The target is a RusA family crossover junction endodeoxyribonuclease from Acidaminococcus.

Target sequence: MIEFCVFGKPSGKARPRFRLSGHAYNEKKTKTYEQQVGVEFIQAGGKLMPKGIPVGVEVTAYFQVPKSYTKRRKALCRENLELPLKTPDGDNILKIVCDALNGLAWKDDTQVAEMTVRKRYSKAEAFVRVRIWEVKP

Starting nanobody, numbered sequentially along the chain: QVQLQESGGGLVQAGGSLRLSCAASGTTSLIQLIGWYRQAPGKERELVAGISRSGGTYYADSVKSRFTISRDNAKNTVYLQMNSLKPEDTAVYYCAAVLRGSGDDRYWGQGTQVTVSS

All structures and outcomes here come from computational predictions of the interface, not from measurements.

## Design 1

The binder swaps are L to W at position 33 and S to K at position 54. L33 rests against target C5, F7 and F127, while S54 hydrogen-bonds to target E40 and touches Q43. The pair renders the binder much less potent in the prediction. No reliable pose emerges, so crowding by the larger side chains is only a guess.

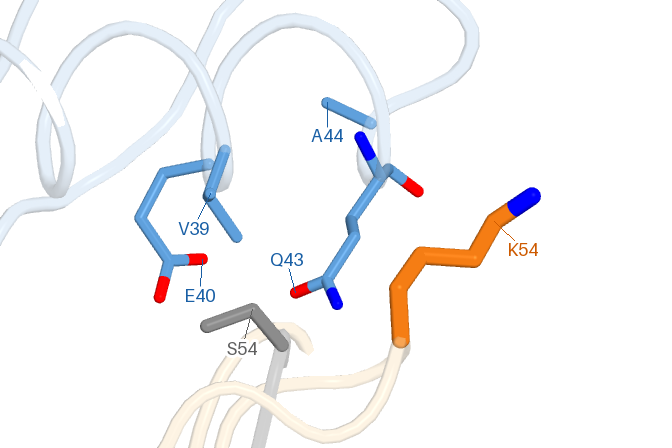
S to K at binder position 54, old side chain gray and new orange, with target V39, E40, Q43 and A44 in blue. The close-ups each come from a single predicted structure, whose polar contacts are dashed; the text counts only contacts that most of the models share.

## Design 2

Binder L99 hydrogen-bonds through its backbone to target R129. D104 touches target Y62, S122, K123 and F127 and bonds to the K123 backbone. If you swap L to E at position 99 and D to H at position 104, predicted binding goes down sharply. The complex is too uncertain to show why.

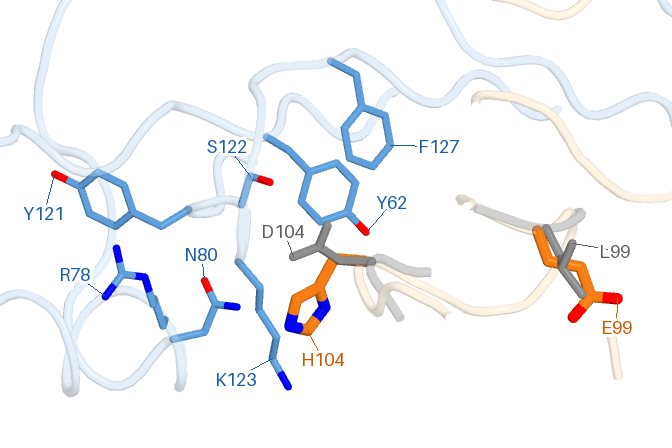
The swaps at binder positions 99 and 104, with target Y62, S122, K123 and F127.

## Design 3

Binder Q32 lies along target E3, F4 and C5, hydrogen-bonding to the E3 backbone and R129, while S54 bonds to E40. When you swap Q to M at position 32 and S to L at position 54, predicted affinity falls steeply. Both new residues stay in contact but make no hydrogen bonds. That loss may outweigh a new bond from binder R100 to the E3 backbone.

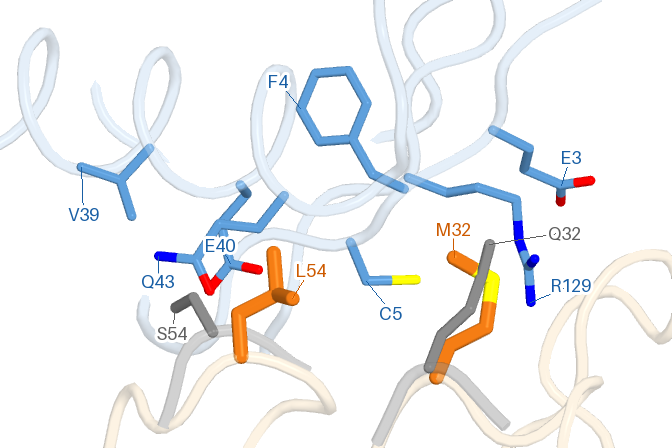
The swaps at binder positions 32 and 54, with target E3, F4, C5, E40 and Q43.

## Design 4

Binder V98 touches target F127, and the G101 backbone bonds to target E3. Swapping V to L at position 98 and G to L at position 101 leaves predicted potency about the same. Both contacts survive. Binder S102 gains a backbone bond to R129, perhaps offsetting lost links from Q32 to R129, the S54 backbone to E40, and D104 to S122. The parent sequence stays.

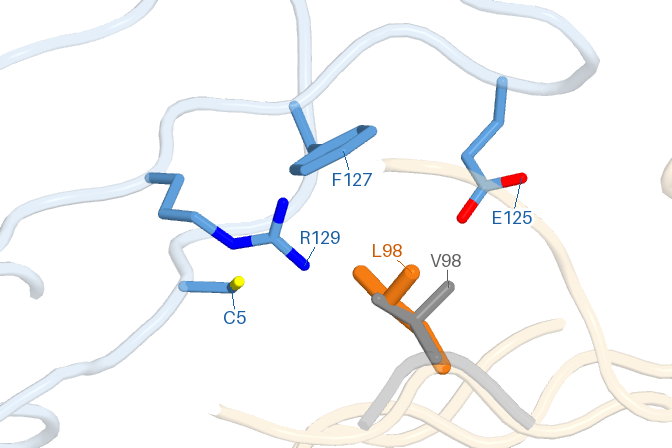
V to L at binder position 98, with target C5, F127 and R129.

## Design 5

The binder's G103 backbone bonds to target R129, and D104 sits against Y62, S122, K123 and F127. If you swap G to Y at position 103 and D to F at position 104, modelled binding drops a long way. No dependable pose is found; two adjacent rings may be too bulky here.

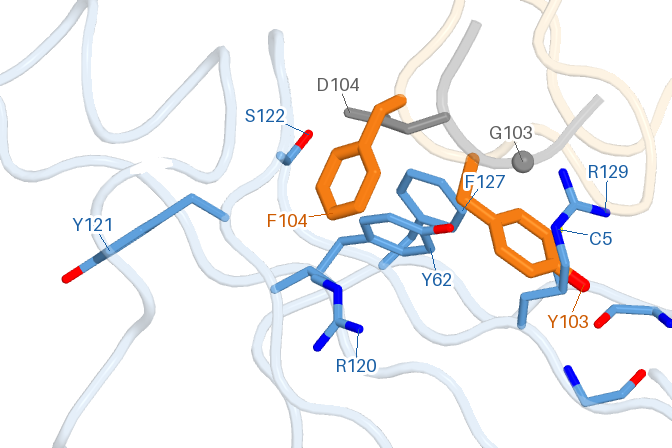
The swaps at binder positions 103 and 104, laid onto the parent's pose near target Y62, F127 and R129.

## Design 6

Binder Q32 bonds to target E3 and R129, and D104 to the K123 backbone. When you swap Q to S at position 32 and D to N at position 104, predicted affinity falls. N104 adds a bond to the target's Y121 backbone but leaves F127. The short S32 reaches only C5, and binder L99 and G103 lose their bonds to R129, which plausibly explains the decline.

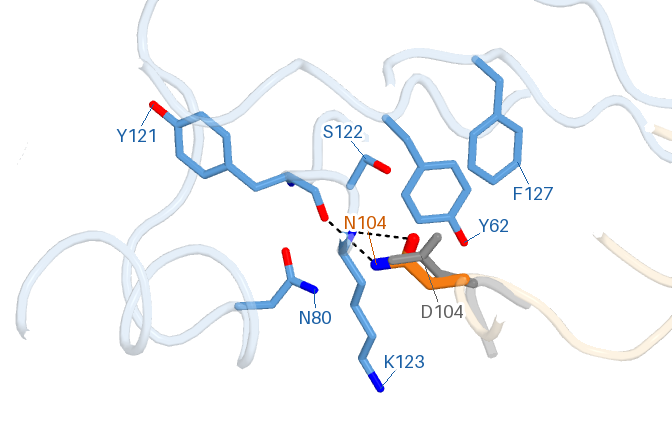
D to N at binder position 104, with target Y62, Y121, S122 and K123.

## Design 7

Binder L33 meets target C5, F7 and F127, while S52 touches F7 and bonds to E40. Swapping L to V at position 33 and S to K at position 52 renders the binder far less potent in the model. Without a trustworthy pose, neither swap can be singled out.

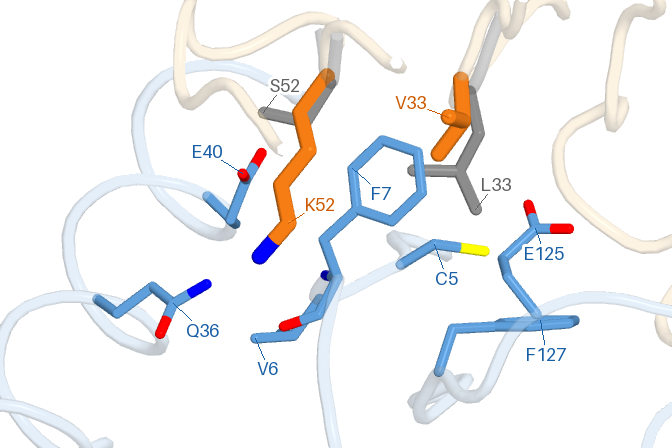
The swaps at binder positions 33 and 52, laid onto the parent's pose near target C5, F7 and E40.

## Design 8

Binder Y58 has no steady target contact, and R100 leans on target E3. If you swap Y to H at position 58 and R to A at position 100, predicted binding goes up. H58 now meets target F7, while A100 only grazes E3 and R129. The new ring contact may help, as may removing a positive charge near R129. This design becomes the parent sequence.

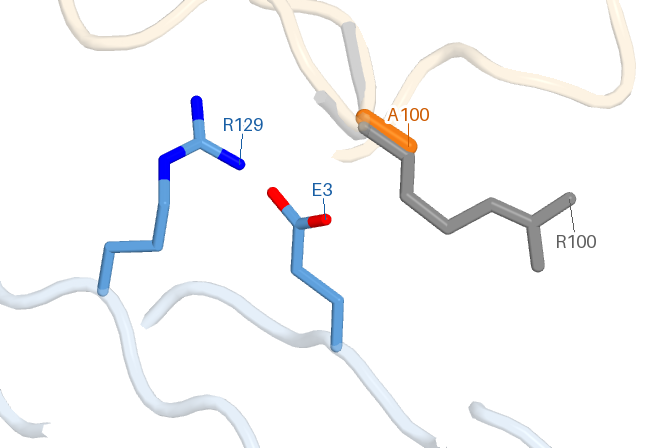
R to A at binder position 100, with target E3 and R129.

## Design 9

The binder's G103 backbone bonds to target R129. R106 bonds to S122, touches A124 and forms a salt bridge with E125. When you swap G to D at position 103 and R to S at position 106, expected affinity falls heavily. The pose is unresolved, though serine could not keep that salt bridge.

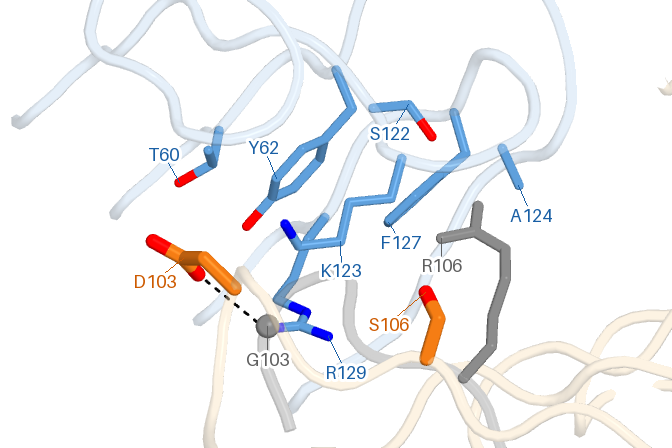
The swaps at binder positions 103 and 106, with target S122, A124 and R129.

## Design 10

Binder V98 touches target F127, while D104 contacts Y62, K123 and F127. Swapping V to I at position 98 and D to N at position 104 renders the binder more potent in the prediction. I98 keeps the F127 contact. N104 leaves F127, reaches S122 and bonds to the backbones of both Y121 and K123, probably because an amide can donate hydrogen bonds as well as accept them. This hints that S32 was the liability in design 6. Both swaps enter the parent sequence.

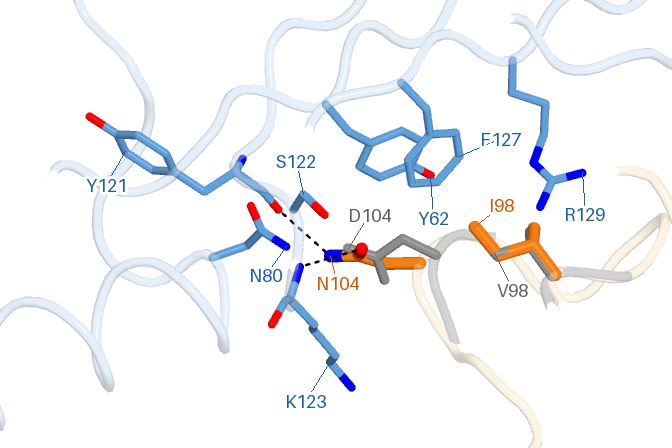
The swaps at binder positions 98 and 104, with target Y62, Y121, K123 and F127.

## Design 11

Binder Q32 covers target E3, F4 and C5 and bonds to E3 and R129; G56 has no steady partner. If you swap Q to L at position 32 and G to I at position 56, computed binding goes up. L32 covers the same residues without hydrogen bonds, and I56 reaches target Q36. Added nonpolar contact may outweigh those bonds and the lost contacts of binder S52 with F7 and S54 with E40. Both swaps carry forward.

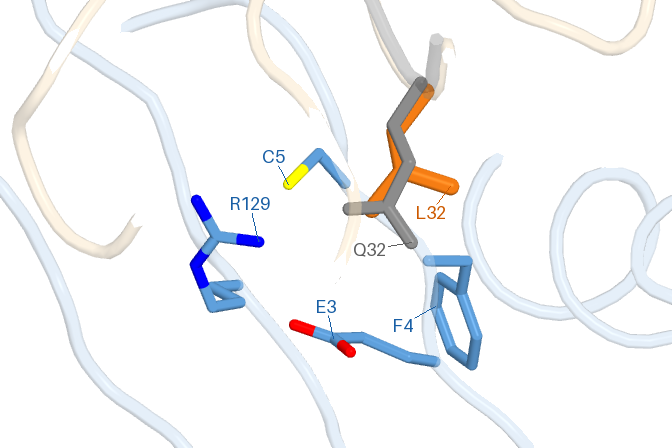
Q to L at binder position 32, with target E3, F4, C5 and R129.

## Design 12

Binder I56 touches target Q36, and H58 touches F7. When you swap I to G at position 56 and H to N at position 58, predicted affinity falls. N58 still meets F7, and S52 regains it, but the Q36 contact disappears. Binder L47 also leaves F7, and R106 loses a bond to the E125 backbone. I56 may help seat this whole face.

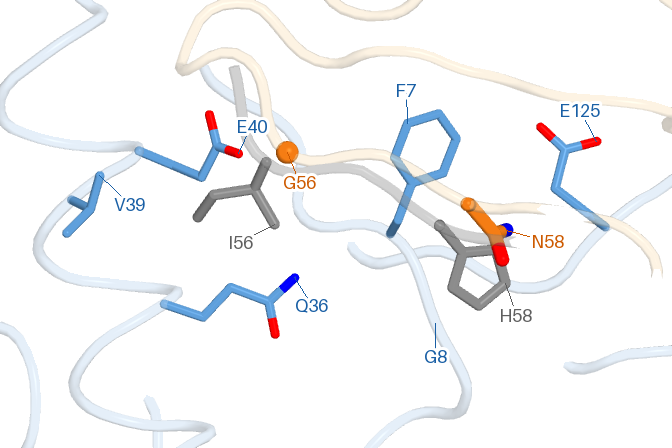
The swaps at binder positions 56 and 58, with target F7, Q36 and E40.

## Design 13

Binder L32 lies on target E3, F4 and C5, and the G103 backbone bonds to R129. Swapping L to R at position 32 and G to Y at position 103 renders the binder much less potent in the model. Y103 keeps its bond. R32 bonds to the E3 backbone but rests only against C5, and binder L47 leaves F7. New contacts from S52 to F7 and R53 to Q43 apparently cannot compensate.

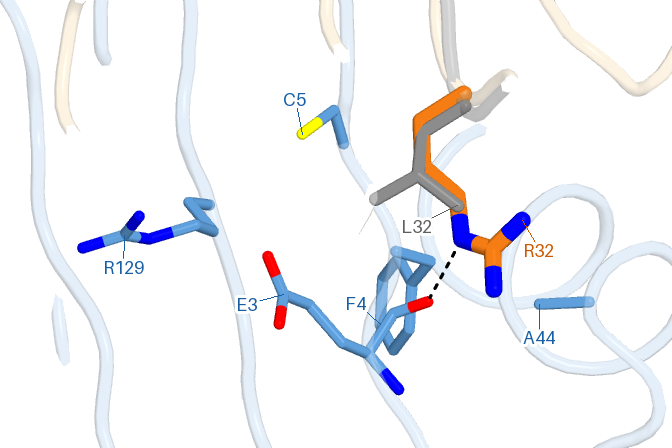
L to R at binder position 32, with target E3, F4, C5 and R129.

## Design 14

Binder G50 only brushes target F7, and the G101 backbone bonds to E3. If you swap G to A at position 50 and G to R at position 101, predicted binding goes down sharply. A50 meets F7 and R101 keeps the bond, but binder L33 loses C5 and F127, and Y37 shifts from E125 toward A124. The added bulk may unseat the hydrophobic center.

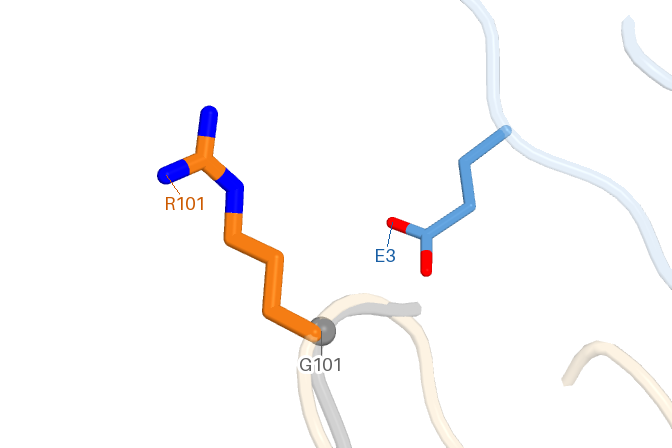
G to R at binder position 101, with target E3.

## Design 15

Binder S102 and the L99 backbone both hydrogen-bond to target R129. When you swap L to D at position 99 and S to W at position 102, modelled affinity falls steeply. Both new residues merely skim R129. Losing the two bonds is the likely cost, and the added negative charge does not rescue it.

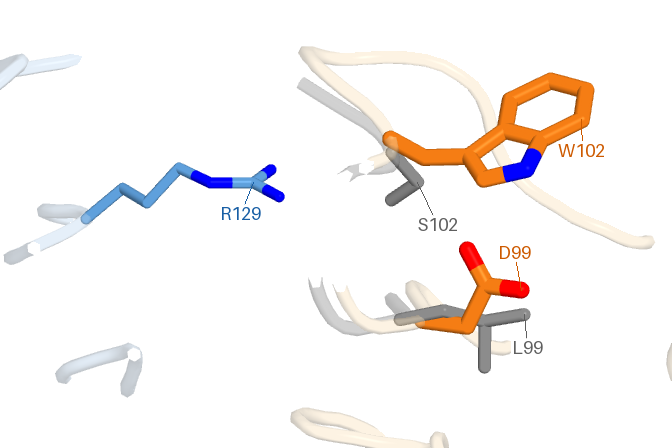
The swaps at binder positions 99 and 102, with target R129.

## Design 16

Binder L32 contacts target E3, F4 and C5, and R53 touches Q43. Swapping L to F at position 32 and R to K at position 53 lowers predicted potency. F32 keeps the same partners and K53 adds target A44, so the contacts do not explain the result.

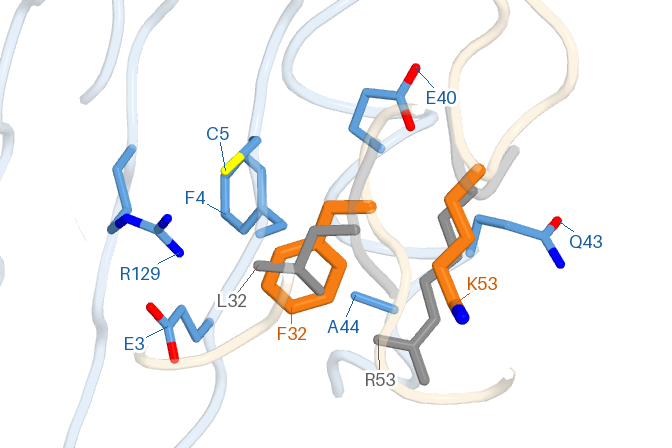
The swaps at binder positions 32 and 53, with target E3, F4, C5, Q43 and A44.

## Design 17

Binder I56 touches target Q36, and S102 bonds to R129. If you swap I to V at position 56 and S to I at position 102, predicted binding drops greatly. I102 bonds to R129 through its backbone, while V56 hardly reaches the target. The shifts at binder L47, S52 and R106 seen in design 12 recur, suggesting that isoleucine's reach at 56 matters.

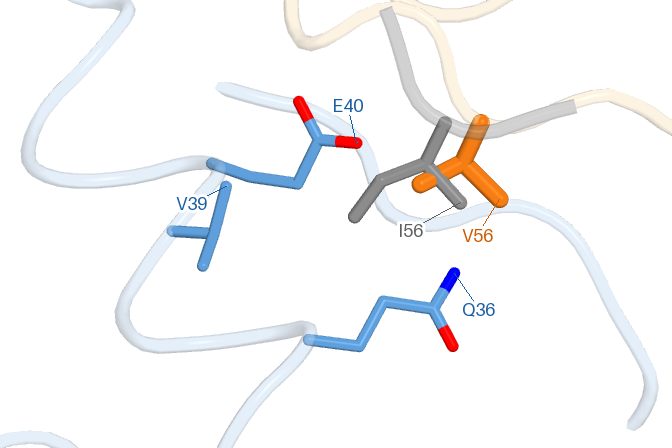
I to V at binder position 56, with target Q36, V39 and E40.

## Design 18

Binder S52 bonds to target E40, and H58 touches F7. When you swap S to Y at position 52 and H to L at position 58, predicted affinity falls far. No credible pose forms. As with lysine in design 7, a large residue at 52 may simply not fit.

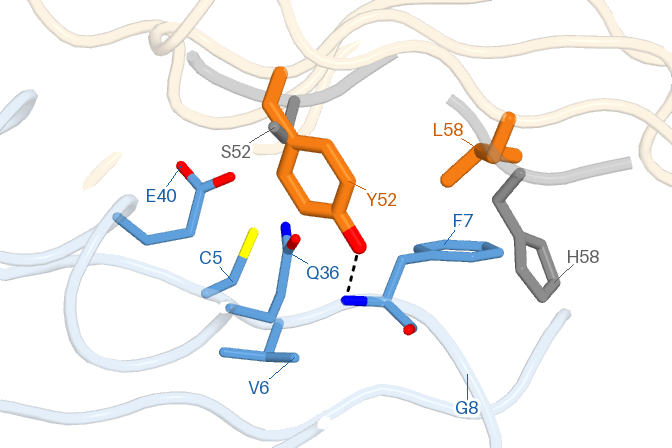
The swaps at binder positions 52 and 58, with target F7, Q36 and E40.

## What the predictions favor

Design 11 is the best overall, with a confidently modelled interface and far better predicted binding than the start. It carries L32, I56, H58, I98, A100 and N104.

Final sequence: QVQLQESGGGLVQAGGSLRLSCAASGTTSLILLIGWYRQAPGKERELVAGISRSGITHYADSVKSRFTISRDNAKNTVYLQMNSLKPEDTAVYYCAAILAGSGNDRYWGQGTQVTVSS

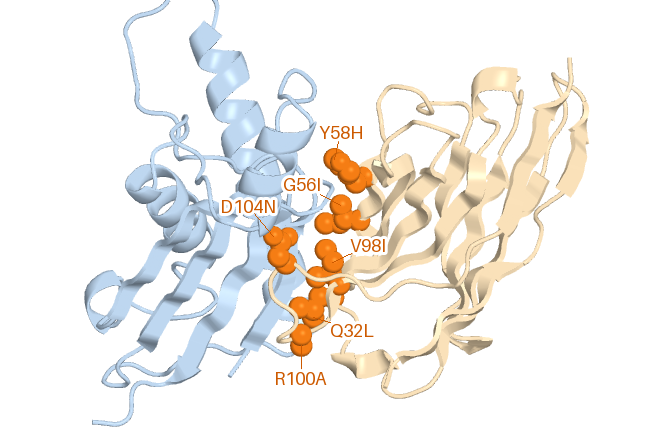
The final complex, target pale blue and binder pale orange, with changed side chains as orange spheres.

Every swap was tested in a pair, so single-position preferences are inferences. The predictions favor medium aliphatic side chains at binder positions 32, 33 and 98 over the target's strand residues E3, F4, C5, F7 and F127. They also favor histidine at 58 against F7 and isoleucine at 56 reaching Q36.

Polar contacts surround that center. Binder S52 and S54 offer small hydroxyls to target E40. Binder L99, S102 and G103 hydrogen-bond to R129, with alanine sufficient at 100, and the amide of N104 meets the Y121 and K123 backbones. Salt bridges join binder D105 to K123, R106 to E125, and E44 to K74 and R78, though positions 44 and 105 were never varied.

The models argue against large side chains at 52, 54, 102 and 103, rings at 104, and anything shorter than isoleucine at 56. Charge matching alone looks unpromising: designs with lysine at 52 or 54, near target E40, or an acid at 99 or 103, near R129, are all predicted to bind far worse.